Q: A tryptophan sits among charged and polar neighbors on a helix of the flagellar protein FliT, at the site an antibody Fv is meant to recognize.

The target sequence is: MTTSARTGPKWTQDQAIAYEAALEAINDVIAGYSEQIAMEQQRPTQSASRIEWLEMRTDQATAIMDSLNVTDTDNVRQVLTEYSAIVRARDAAEAVRIAA

The starting antibody is: VH: QVQLVQSGAEVKKPGASVKVSCKAFGYISIFGYLHWVRQAPGQGLEWVGWIFPFIGNTNYAQKFQGRVTMTRDTSISTAYMELSRLRSDDTAVYYCARNDGDYADTRGFEYWGQGTMVTVSS VL: DIQMTQSPSSVSASVGDRVTIACRASQSISYQLNWYQQRPGKAPQLLIYAASKLESGVPSRFSGSGSGTDFTLTINSLQPEDFATYYCQQEAGLSFTFGGGTKLEIK

Modelled complex:
């Protein structure tokens, strides 16, 4: 978002909040892929194909993040919704594991 | 629920190209890939490639590299597969299929189109 | 591309029998193996994913096992509707190769 209110790109506070939330959700999912790659690399018989797939999923998520336009409200909403659901499901599973 | 509806049967001569469409109805996850799978008469399933519709990037089976192009038009929820320089052994039913993955775990192809028969004869 | 070798190519069996179908990957694919059932004239249907998890609506007489390179599909107490062709498929790499298929025929 620019600091020039009269000459810069125009978007609403709601659009900016949703966009930032979407980026944060994507980055959280990417961190999860990095964790899974690290875990696979520590296995006695690691799967090169699984690591390749996770790396491609990471590249895919990065490409989505790079293509995301703060003013494309429908795209941002979809990305935020889907990536946030994954983060919430992962966090819920983590909370159960820690409490045990 | 997702439904995949494909274009109708095609008859082509060797050397021509064919373009098959696959229109999706229902919610399309951003994690899903649209795959193309073919099956020659009396034969097994053969994976042709995928397109990731959200971005448009693709990956093709080595056998089809250089002859297949997969595209999409997100405004009408439709994917396309074009196969060029057709040969008689390209005669097959061509299916589109969608896998939807959750977080890091990709599920198999849960949704399939009805198939499109492509016949290549001289 | 990862090769998937499926055996046997066909099997004859009777209603009530137990049938086991094998699938071998040319390299480790962890648990990333799916099984499909295809009835004549129909599109394939997903049966098992992640090597052992049943798709919604699939009867419990179907089970999958294995990890790494060697996988099996087992059908306990065959029913008339189970006579079809079965395919394994890997999803570990960037290509999604299928096994050659196993046709299950009534004896």
């Amino acid at each position: 978002m620019t600091t020039s209110a009269r000459t810069g790109p125009k978007w609403t506070q709601d659009q900016a909040i949703a966009y930032e939330a979407a980026l944060e959700a994507i980055n959280d999912v990417i961190a999860g892929y990095s964790e899974q790659i690290a875990m696979e690399q520590q296995r006695p018989t690691q799967s090169a194909s699984r690591i390749e797939w996770l790396e491609m999923r990471t590249d895919q998520a990065t490409a989505i993040m790079d293509s995301l336009n703060v003013t494309d409200t429908d795209n941002v909403r979809q990305v935020l919704t889907e990536y946030s659901a994954i983060v919430r499901a992962r966090d819920a599973a983590e909370a159960v594991r820690i409490a045990a | 629920q997702v439904q995949l509806v494909q274009s109708g049967a095609e008859v082509k001569k060797p050397g021509a190209s064919v373009k098959v469409s696959c229109k999706a109805f229902g919610y399309i996850s951003i994690f899903g890939y649209l795959h193309w799978v073919r099956q020659a008469p009396g034969q097994g399933l053969e994976w042709v490639g995928w397109i990731f519709p959200f971005i448009g990037n693709t990956n093709y089976a080595q056998k089809f590299q250089g002859r297949v192009t997969m595209t999409r038009d997100t405004s009408i929820s439709t994917a396309y597969m074009e196969l060029s320089r057709l040969r008689s052994d390209d005669t097959a039913v061509y299916y589109c299929a969608r896998n939807d993955g959750d977080y890091a775990d990709t599920r198999g192809f849960e949704y399939w189109g009805q198939g499109t028969m492509v016949t290549v004869s001289s | 591309d990862i090769q998937m070798t499926q055996s046997p190519s066909s099997v004859s069996a009777s209603v009530g029998d137990r049938v086991t179908i094998a699938c071998r990957a040319s390299q480790s694919i962890s648990y990333q193996l799916n099984w499909y059932q295809q009835r004549p004239g129909k599109a394939p249907q997903l049966l098992i994913y992640a090597a052992s998890k049943l798709e919604s609506g699939v009867p419990s007489r179907f089970s999958g096992s294995g990890s790494g390179t060697d996988f099996t599909l087992t059908i306990n107490s065959l029913q008339p509707e189970d006579f079809a062709t079965y395919y394994c498929q890997q999803e570990a790499g960037l290509s999604f190769t299928f096994g050659g298929g196993t046709k299950l025929e009534i004896k």

How do the two meet?

A: Every structure and outcome here reflects a computed picture of the interface, and none is a laboratory measurement. Numbering runs sequentially along each chain; antibody residues are marked heavy or light, and the rest are the target's. That tryptophan, Trp53, meets the third loops of both chains. The first heavy loop lies along Gln78, Glu82 and Ile86 and reaches Gln60, while the second gathers hydrophobic side chains around Ile64.

Q: Is there any binding penalty from changing heavy tyrosine 103 to tryptophan and heavy threonine 106 to asparagine?

A: None is predicted, and no bonus either. Heavy Trp103 keeps the packing on Gly32, Ile86 and Arg90, but exchanges Val29 and a hydrogen bond to Arg90 for contacts with Gln36 and the target's Tyr33. Heavy Asn106 rests on Trp53 as the threonine does. The starting antibody remains the working design.

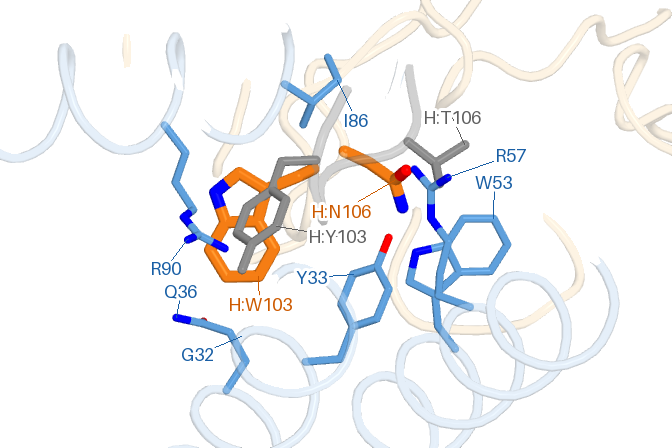
Heavy tyrosine 103 to tryptophan and threonine 106 to asparagine near Trp53, Ile86 and Arg90, with old side chains gray, new ones orange and target residues blue. Here and below, any dashes link polar atoms that lie close in one sampled model; only those that persist from model to model count as bonds in the text.

Q: Were the binder to carry heavy phenylalanine 31 to leucine, how would it fare?

A: Likely better, and this mutant becomes the working design. Both side chains nestle against Glu82, Tyr83 and Ile86. The residue's backbone hydrogen bond moves from Arg57 to Glu82, and heavy Ile30 leaves Tyr83. A smaller, branched hydrophobe may fit this helical surface more comfortably than a rigid ring.

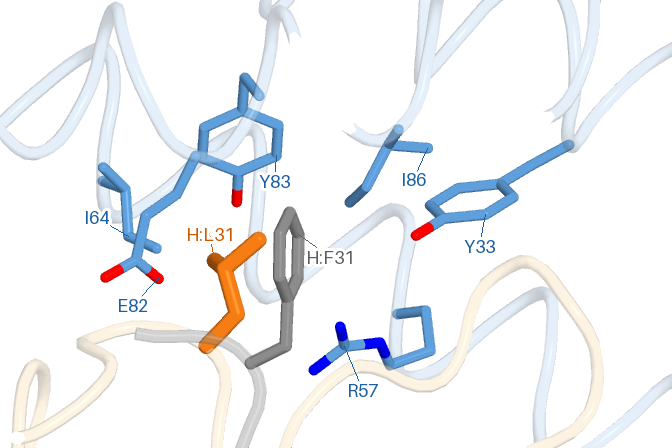
Heavy phenylalanine 31 to leucine, with Arg57, Glu82, Tyr83 and Ile86.

Q: Weaker or stronger with heavy tyrosine 27 to threonine and heavy isoleucine 28 to valine?

A: Neither, by prediction. Heavy Thr27 loses the tyrosine's hydrogen bond to Glu82, which appears dispensable. Heavy position 28 bonds to Gln78 through its backbone, something valine does just as isoleucine does.

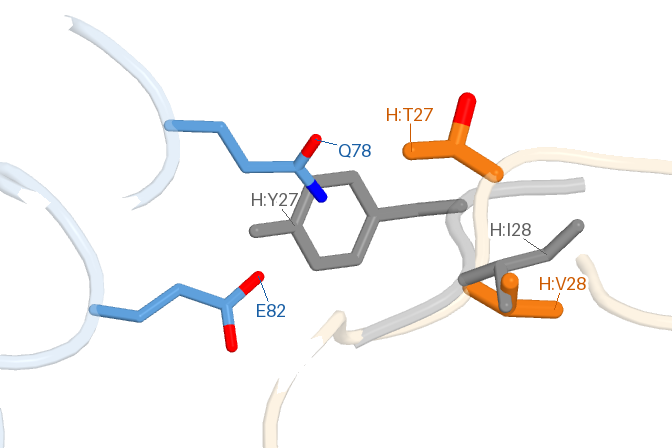
Heavy tyrosine 27 to threonine and isoleucine 28 to valine, beside Gln78 and Glu82.

Q: What is the expected affinity change for light glycine 93 to alanine?

A: A predicted decrease. In the third light loop, the glycine grazes Ser49 and Trp53, while alanine grazes Ser49 and Glu52. Heavy Tyr33 and light Leu94 both come away from Trp53, so the added methyl may shift how the antibody sits around the tryptophan.

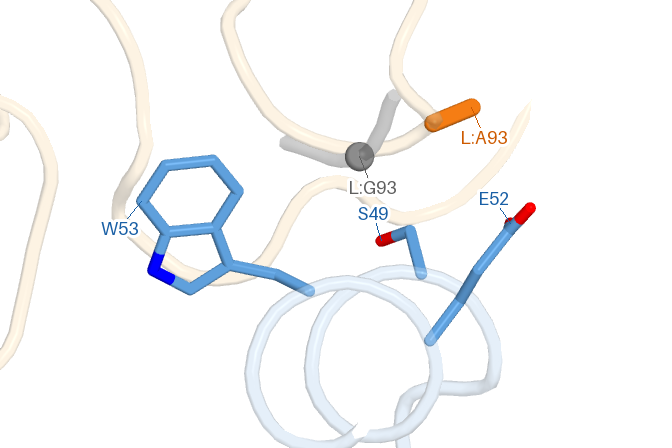
Light glycine 93 to alanine, near Ser49, Glu52 and Trp53.

Q: Does heavy tyrosine 103 to lysine carry a binding penalty?

A: Neither a penalty nor a bonus is computed. In the working design the ring lies against the target's Tyr33, Ile86 and Arg90. Lysine finds no lasting partner, and the salt bridge from heavy Asp105 to Arg50 also goes. These contacts from the third heavy loop apparently contribute little.

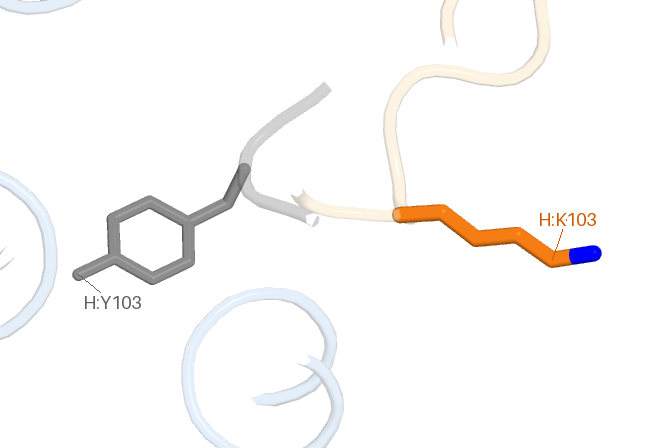
Heavy tyrosine 103 to lysine, with the old binder laid onto the new pose and no target residue close enough to draw.

Q: How would heavy phenylalanine 52 to arginine fare against the working design?

A: Likely far worse. Phenylalanine spans Gln60 and Ile64, whereas arginine keeps only Gln60. Heavy Tyr33 and light Leu94 lose Trp53, and new contacts from light Ser28 to Ser47 and Ser49 do not compensate. A charged group is probably a poor cover for hydrophobic Ile64.

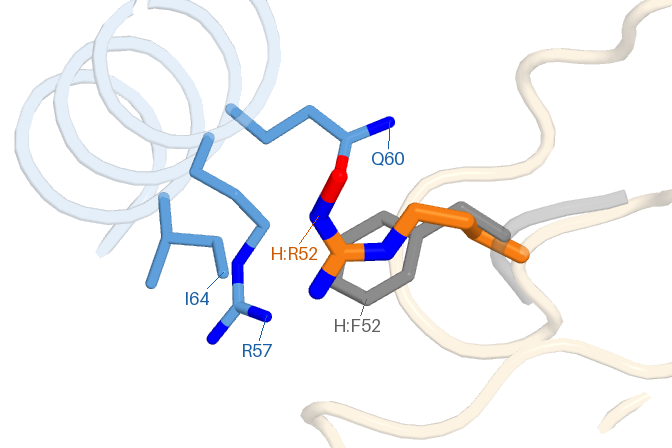
Heavy phenylalanine 52 to arginine, with Arg57, Gln60 and Ile64.

Q: Is binding weaker or stronger with heavy tyrosine 27 to phenylalanine?

A: Neither, as modelled. Removing the hydroxyl removes the hydrogen bond to Glu82 and leaves the ring just brushing it. As with threonine here, the bond seems optional, perhaps because other residues of the loop also hold Glu82.

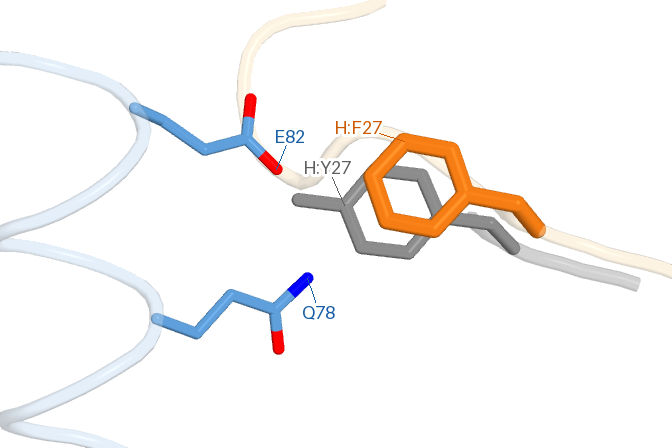
Heavy tyrosine 27 to phenylalanine, beside Gln78 and Glu82.

Q: What should happen to affinity with heavy tyrosine 33 to methionine and light glycine 93 to valine?

A: A decrease is expected. Heavy Tyr33 touches Trp53, Met56, Arg57 and Gln60, hydrogen bonding to the last; methionine retains only Met56. Light Val93 settles against Glu52, but light Leu94 loses Trp53 and heavy Trp50 loses Met56. Either substitution could be responsible for the thinner coverage of this helix.

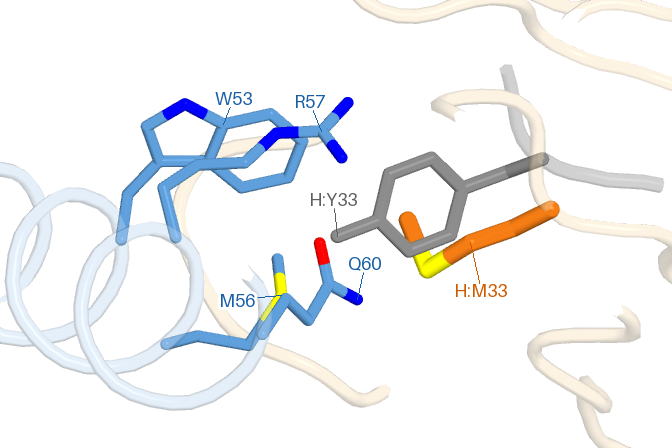
Heavy tyrosine 33 to methionine, with Trp53, Met56, Arg57 and Gln60.

Q: Any penalty from heavy phenylalanine 54 to valine with light glycine 93 to glutamine?

A: Yes, a predicted penalty. Valine keeps Ile64 but falls short of Asn75 and Val79, which the ring reaches. Light Gln93 makes no stable contact, and heavy Tyr33 loses Trp53. Shorter reach is a plausible cause, though the light substitution may share the blame.

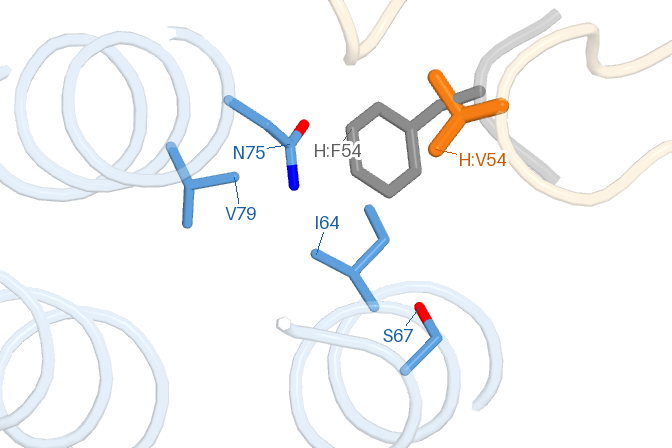
Heavy phenylalanine 54 to valine, near Ile64, Asn75 and Val79.

Q: Were heavy tyrosine 33 changed to isoleucine, how would the binder do?

A: Likely on par with the working design. Isoleucine gives up Met56 and Gln60, hydrogen bond included, but stays against Trp53 and Arg57, while heavy Tyr103 picks up Ala89. An aromatic ring therefore seems unnecessary at heavy position 33.

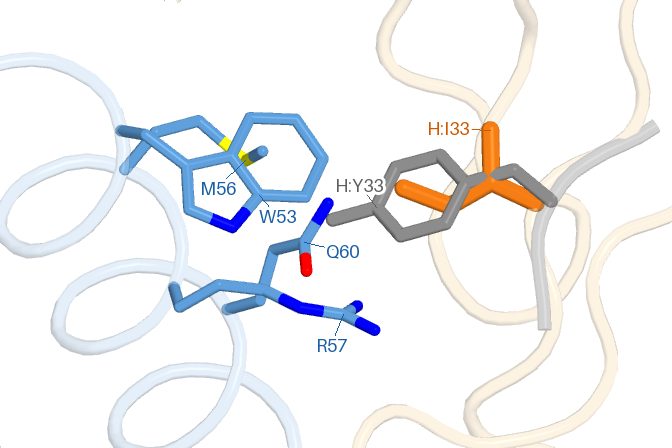
Heavy tyrosine 33 to isoleucine, with Trp53, Met56, Arg57 and Gln60.

Q: Weaker or stronger: the mutant with heavy leucine 31 to tyrosine and heavy phenylalanine 54 to histidine?

A: Weaker, by prediction. Heavy Tyr31 keeps leucine's packing partners, but its backbone bonds to Arg57 and Gln60 instead of Glu82. Heavy His54 holds Ile64 and loses Asn75 and Val79. Heavy Ser29 also releases Glu82 and packing on Trp53 thins, although light Tyr31 gains Arg50. Extra bulk at the first position or a smaller, more polar ring at the second could explain it.

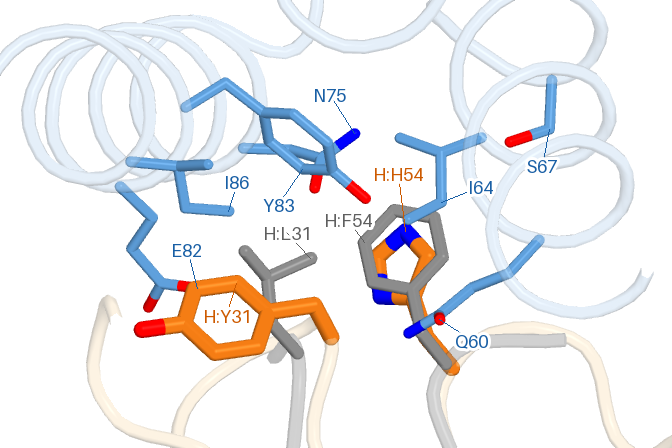
Heavy leucine 31 to tyrosine and phenylalanine 54 to histidine, with Gln60, Ile64, Asn75 and Glu82.

Q: What affinity change is expected from heavy phenylalanine 52 to methionine with light glycine 93 to isoleucine?

A: A large computed decrease. Methionine, though hydrophobic, keeps Gln60 and loses Ile64, just as arginine does. Light Ile93 presses on Ser49 and Glu52, while heavy Tyr33 loses Trp53 and its bond to Gln60, and heavy Trp50 leaves Met56. The phenyl ring's shape may matter, but this pair cannot isolate it.

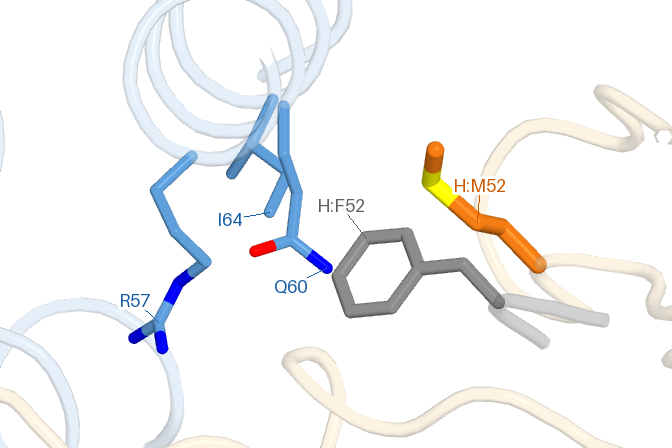
Heavy phenylalanine 52 to methionine, with Arg57, Gln60 and Ile64.

Q: Is there a penalty for heavy phenylalanine 54 to tyrosine with light serine 30 to tyrosine?

A: None; the prediction is a bonus, and both enter the working design. Heavy Tyr54 stays on Ile64 and Asn75, drops Val79 and adds a hydrogen bond to Asn75. In the first light loop, where serine has no consistent contact, light Tyr30 bonds to Glu40 and lies against Ser47 and Arg50. Each tyrosine offers a packing surface with a polar tip, and either or both may supply the gain.

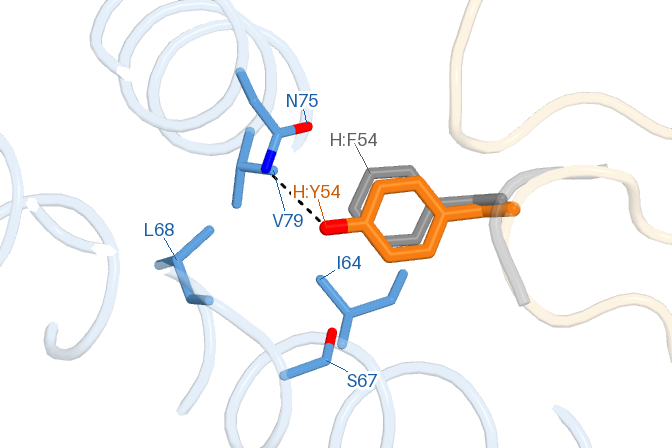
Heavy phenylalanine 54 to tyrosine, near Ile64, Asn75 and Val79.

Q: How would the binder fare with heavy alanine 104 to proline and light glycine 93 to aspartate?

A: Likely level with the working design, so neither is kept. Proline skims Gln36 and Arg50, where alanine has no firm contact, and light Asp93 makes a backbone hydrogen bond with Trp53. Heavy Asp102 gains the target's Tyr33, while heavy Tyr33 loses Met56. The glycine is thus replaceable, at least in this combination.

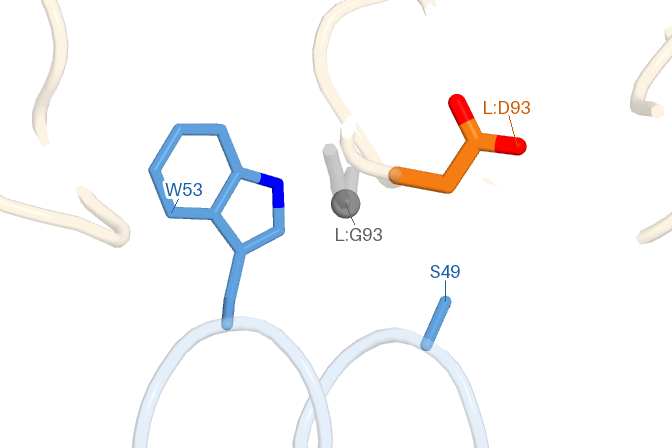
Light glycine 93 to aspartate, beside Ser49 and Trp53.

Q: Weaker or stronger with heavy phenylalanine 52 to aspartate?

A: Much weaker, as modelled. Aspartate hydrogen bonds to Gln60 but gives up the ring's packing on Gln60 and Ile64. Heavy Tyr33 also loses its hold on Arg57 and its bond to Gln60. A short, charged side chain seems unable to replace that broad nonpolar surface.

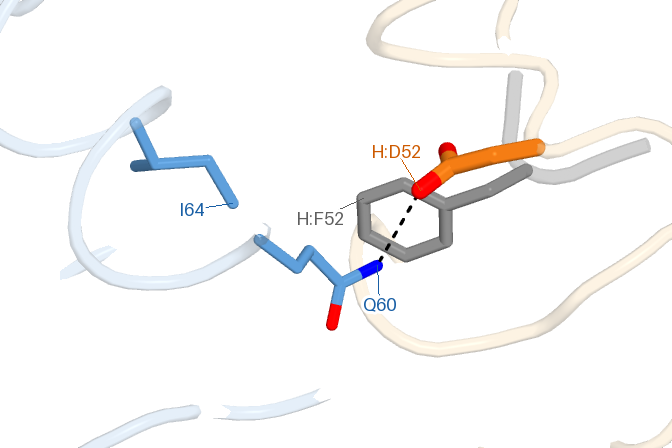
Heavy phenylalanine 52 to aspartate, with Gln60 and Ile64.

Q: What is the expected affinity change for heavy glycine 101 to glutamate?

A: None to speak of is predicted, and the glycine stays. It has no regular partner, whereas glutamate forms a salt bridge with Arg57 and leans on Ile86. The cost of stripping water from the charges may cancel their attraction.

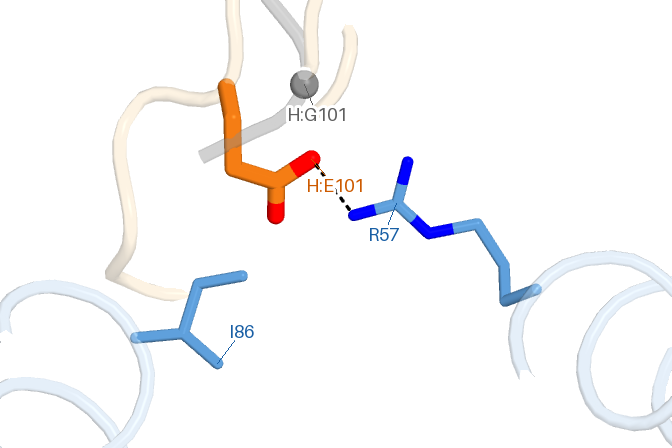
Heavy glycine 101 to glutamate, with Arg57 and Ile86.

Q: Any binding penalty from heavy asparagine 57 to leucine?

A: Yes, a large one is predicted. Either side chain at this position in the second heavy loop only grazes Gln60, and heavy Tyr33 loses its packing on the target's Arg57. The contacts do not explain so large a drop.

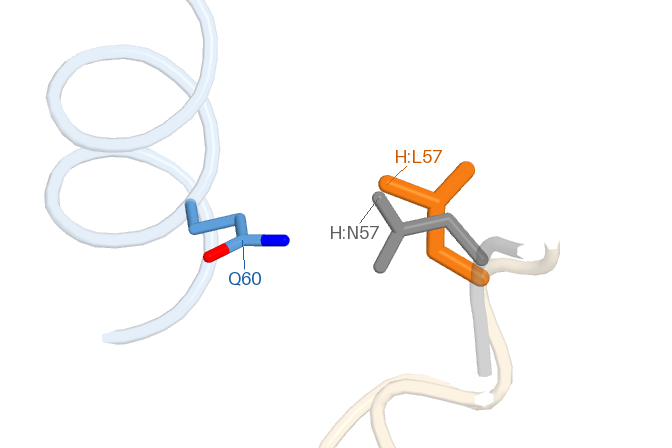
Heavy asparagine 57 to leucine, beside Gln60.

Q: Were the binder to carry heavy leucine 31 to phenylalanine and light alanine 92 to aspartate, how would it fare?

A: Likely far worse. Heavy Leu31 now makes backbone bonds to both Arg57 and Glu82; phenylalanine keeps the same packing but loses the Glu82 bond. Light Asp92 packs and hydrogen bonds at Ser49, which alanine merely brushes, and heavy Tyr27 stops resting on Gln78. This fits the earlier preference for leucine, though the aspartate may contribute too.

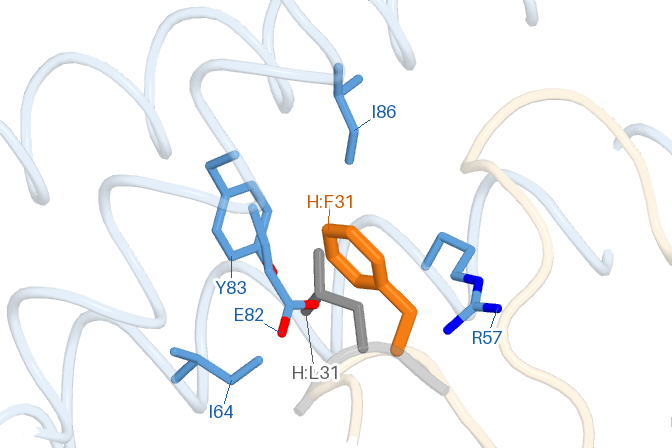
Heavy leucine 31 to phenylalanine, with Arg57, Glu82, Tyr83 and Ile86.

Q: Which design comes out best overall?

A: The one carrying heavy phenylalanine 31 to leucine, heavy phenylalanine 54 to tyrosine and light serine 30 to tyrosine. It is predicted to bind far better than the start, and its interface is modelled with confidence.

Its sequence is: VH: QVQLVQSGAEVKKPGASVKVSCKAFGYISILGYLHWVRQAPGQGLEWVGWIFPYIGNTNYAQKFQGRVTMTRDTSISTAYMELSRLRSDDTAVYYCARNDGDYADTRGFEYWGQGTMVTVSS VL: DIQMTQSPSSVSASVGDRVTIACRASQSIYYQLNWYQQRPGKAPQLLIYAASKLESGVPSRFSGSGSGTDFTLTINSLQPEDFATYYCQQEAGLSFTFGGGTKLEIK

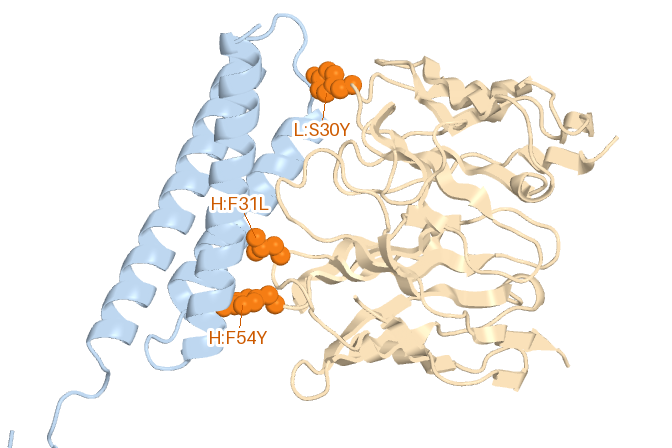
The whole final complex, with the target pale blue, the binder pale orange and side chains that differ from the start as orange spheres.

Q: What does this target want from a binder?

A: The predictions favor hydrophobic cover over Ile64, edged with hydrogen bonds. Phenylalanine at heavy 52 is the clearest preference, since every mutant replacing it loses that position's Ile64 contact and fares far worse. They favor leucine over phenylalanine at heavy 31, against Glu82, Tyr83 and Ile86. They also favor tyrosines at heavy 54 and light 30, reaching Asn75 and Glu40, though only the pair is assessed.

Around Trp53, Met56 and Arg57, they favor keeping light Leu94, with tyrosine or isoleucine at heavy 33; several of the poorer mutants lose packing on Trp53. Heavy positions 27 and 103 are tolerant, and an added salt bridge from heavy 101 brings no evident gain.

The predictions argue against charge at heavy 52, leucine in place of heavy Asn57, and alanine at light 93. With less certainty, because these come in pairs, they also discourage valine or histidine at heavy 54, and valine, isoleucine or glutamine at light 93. Even a residue that hardly meets the target can be costly to change.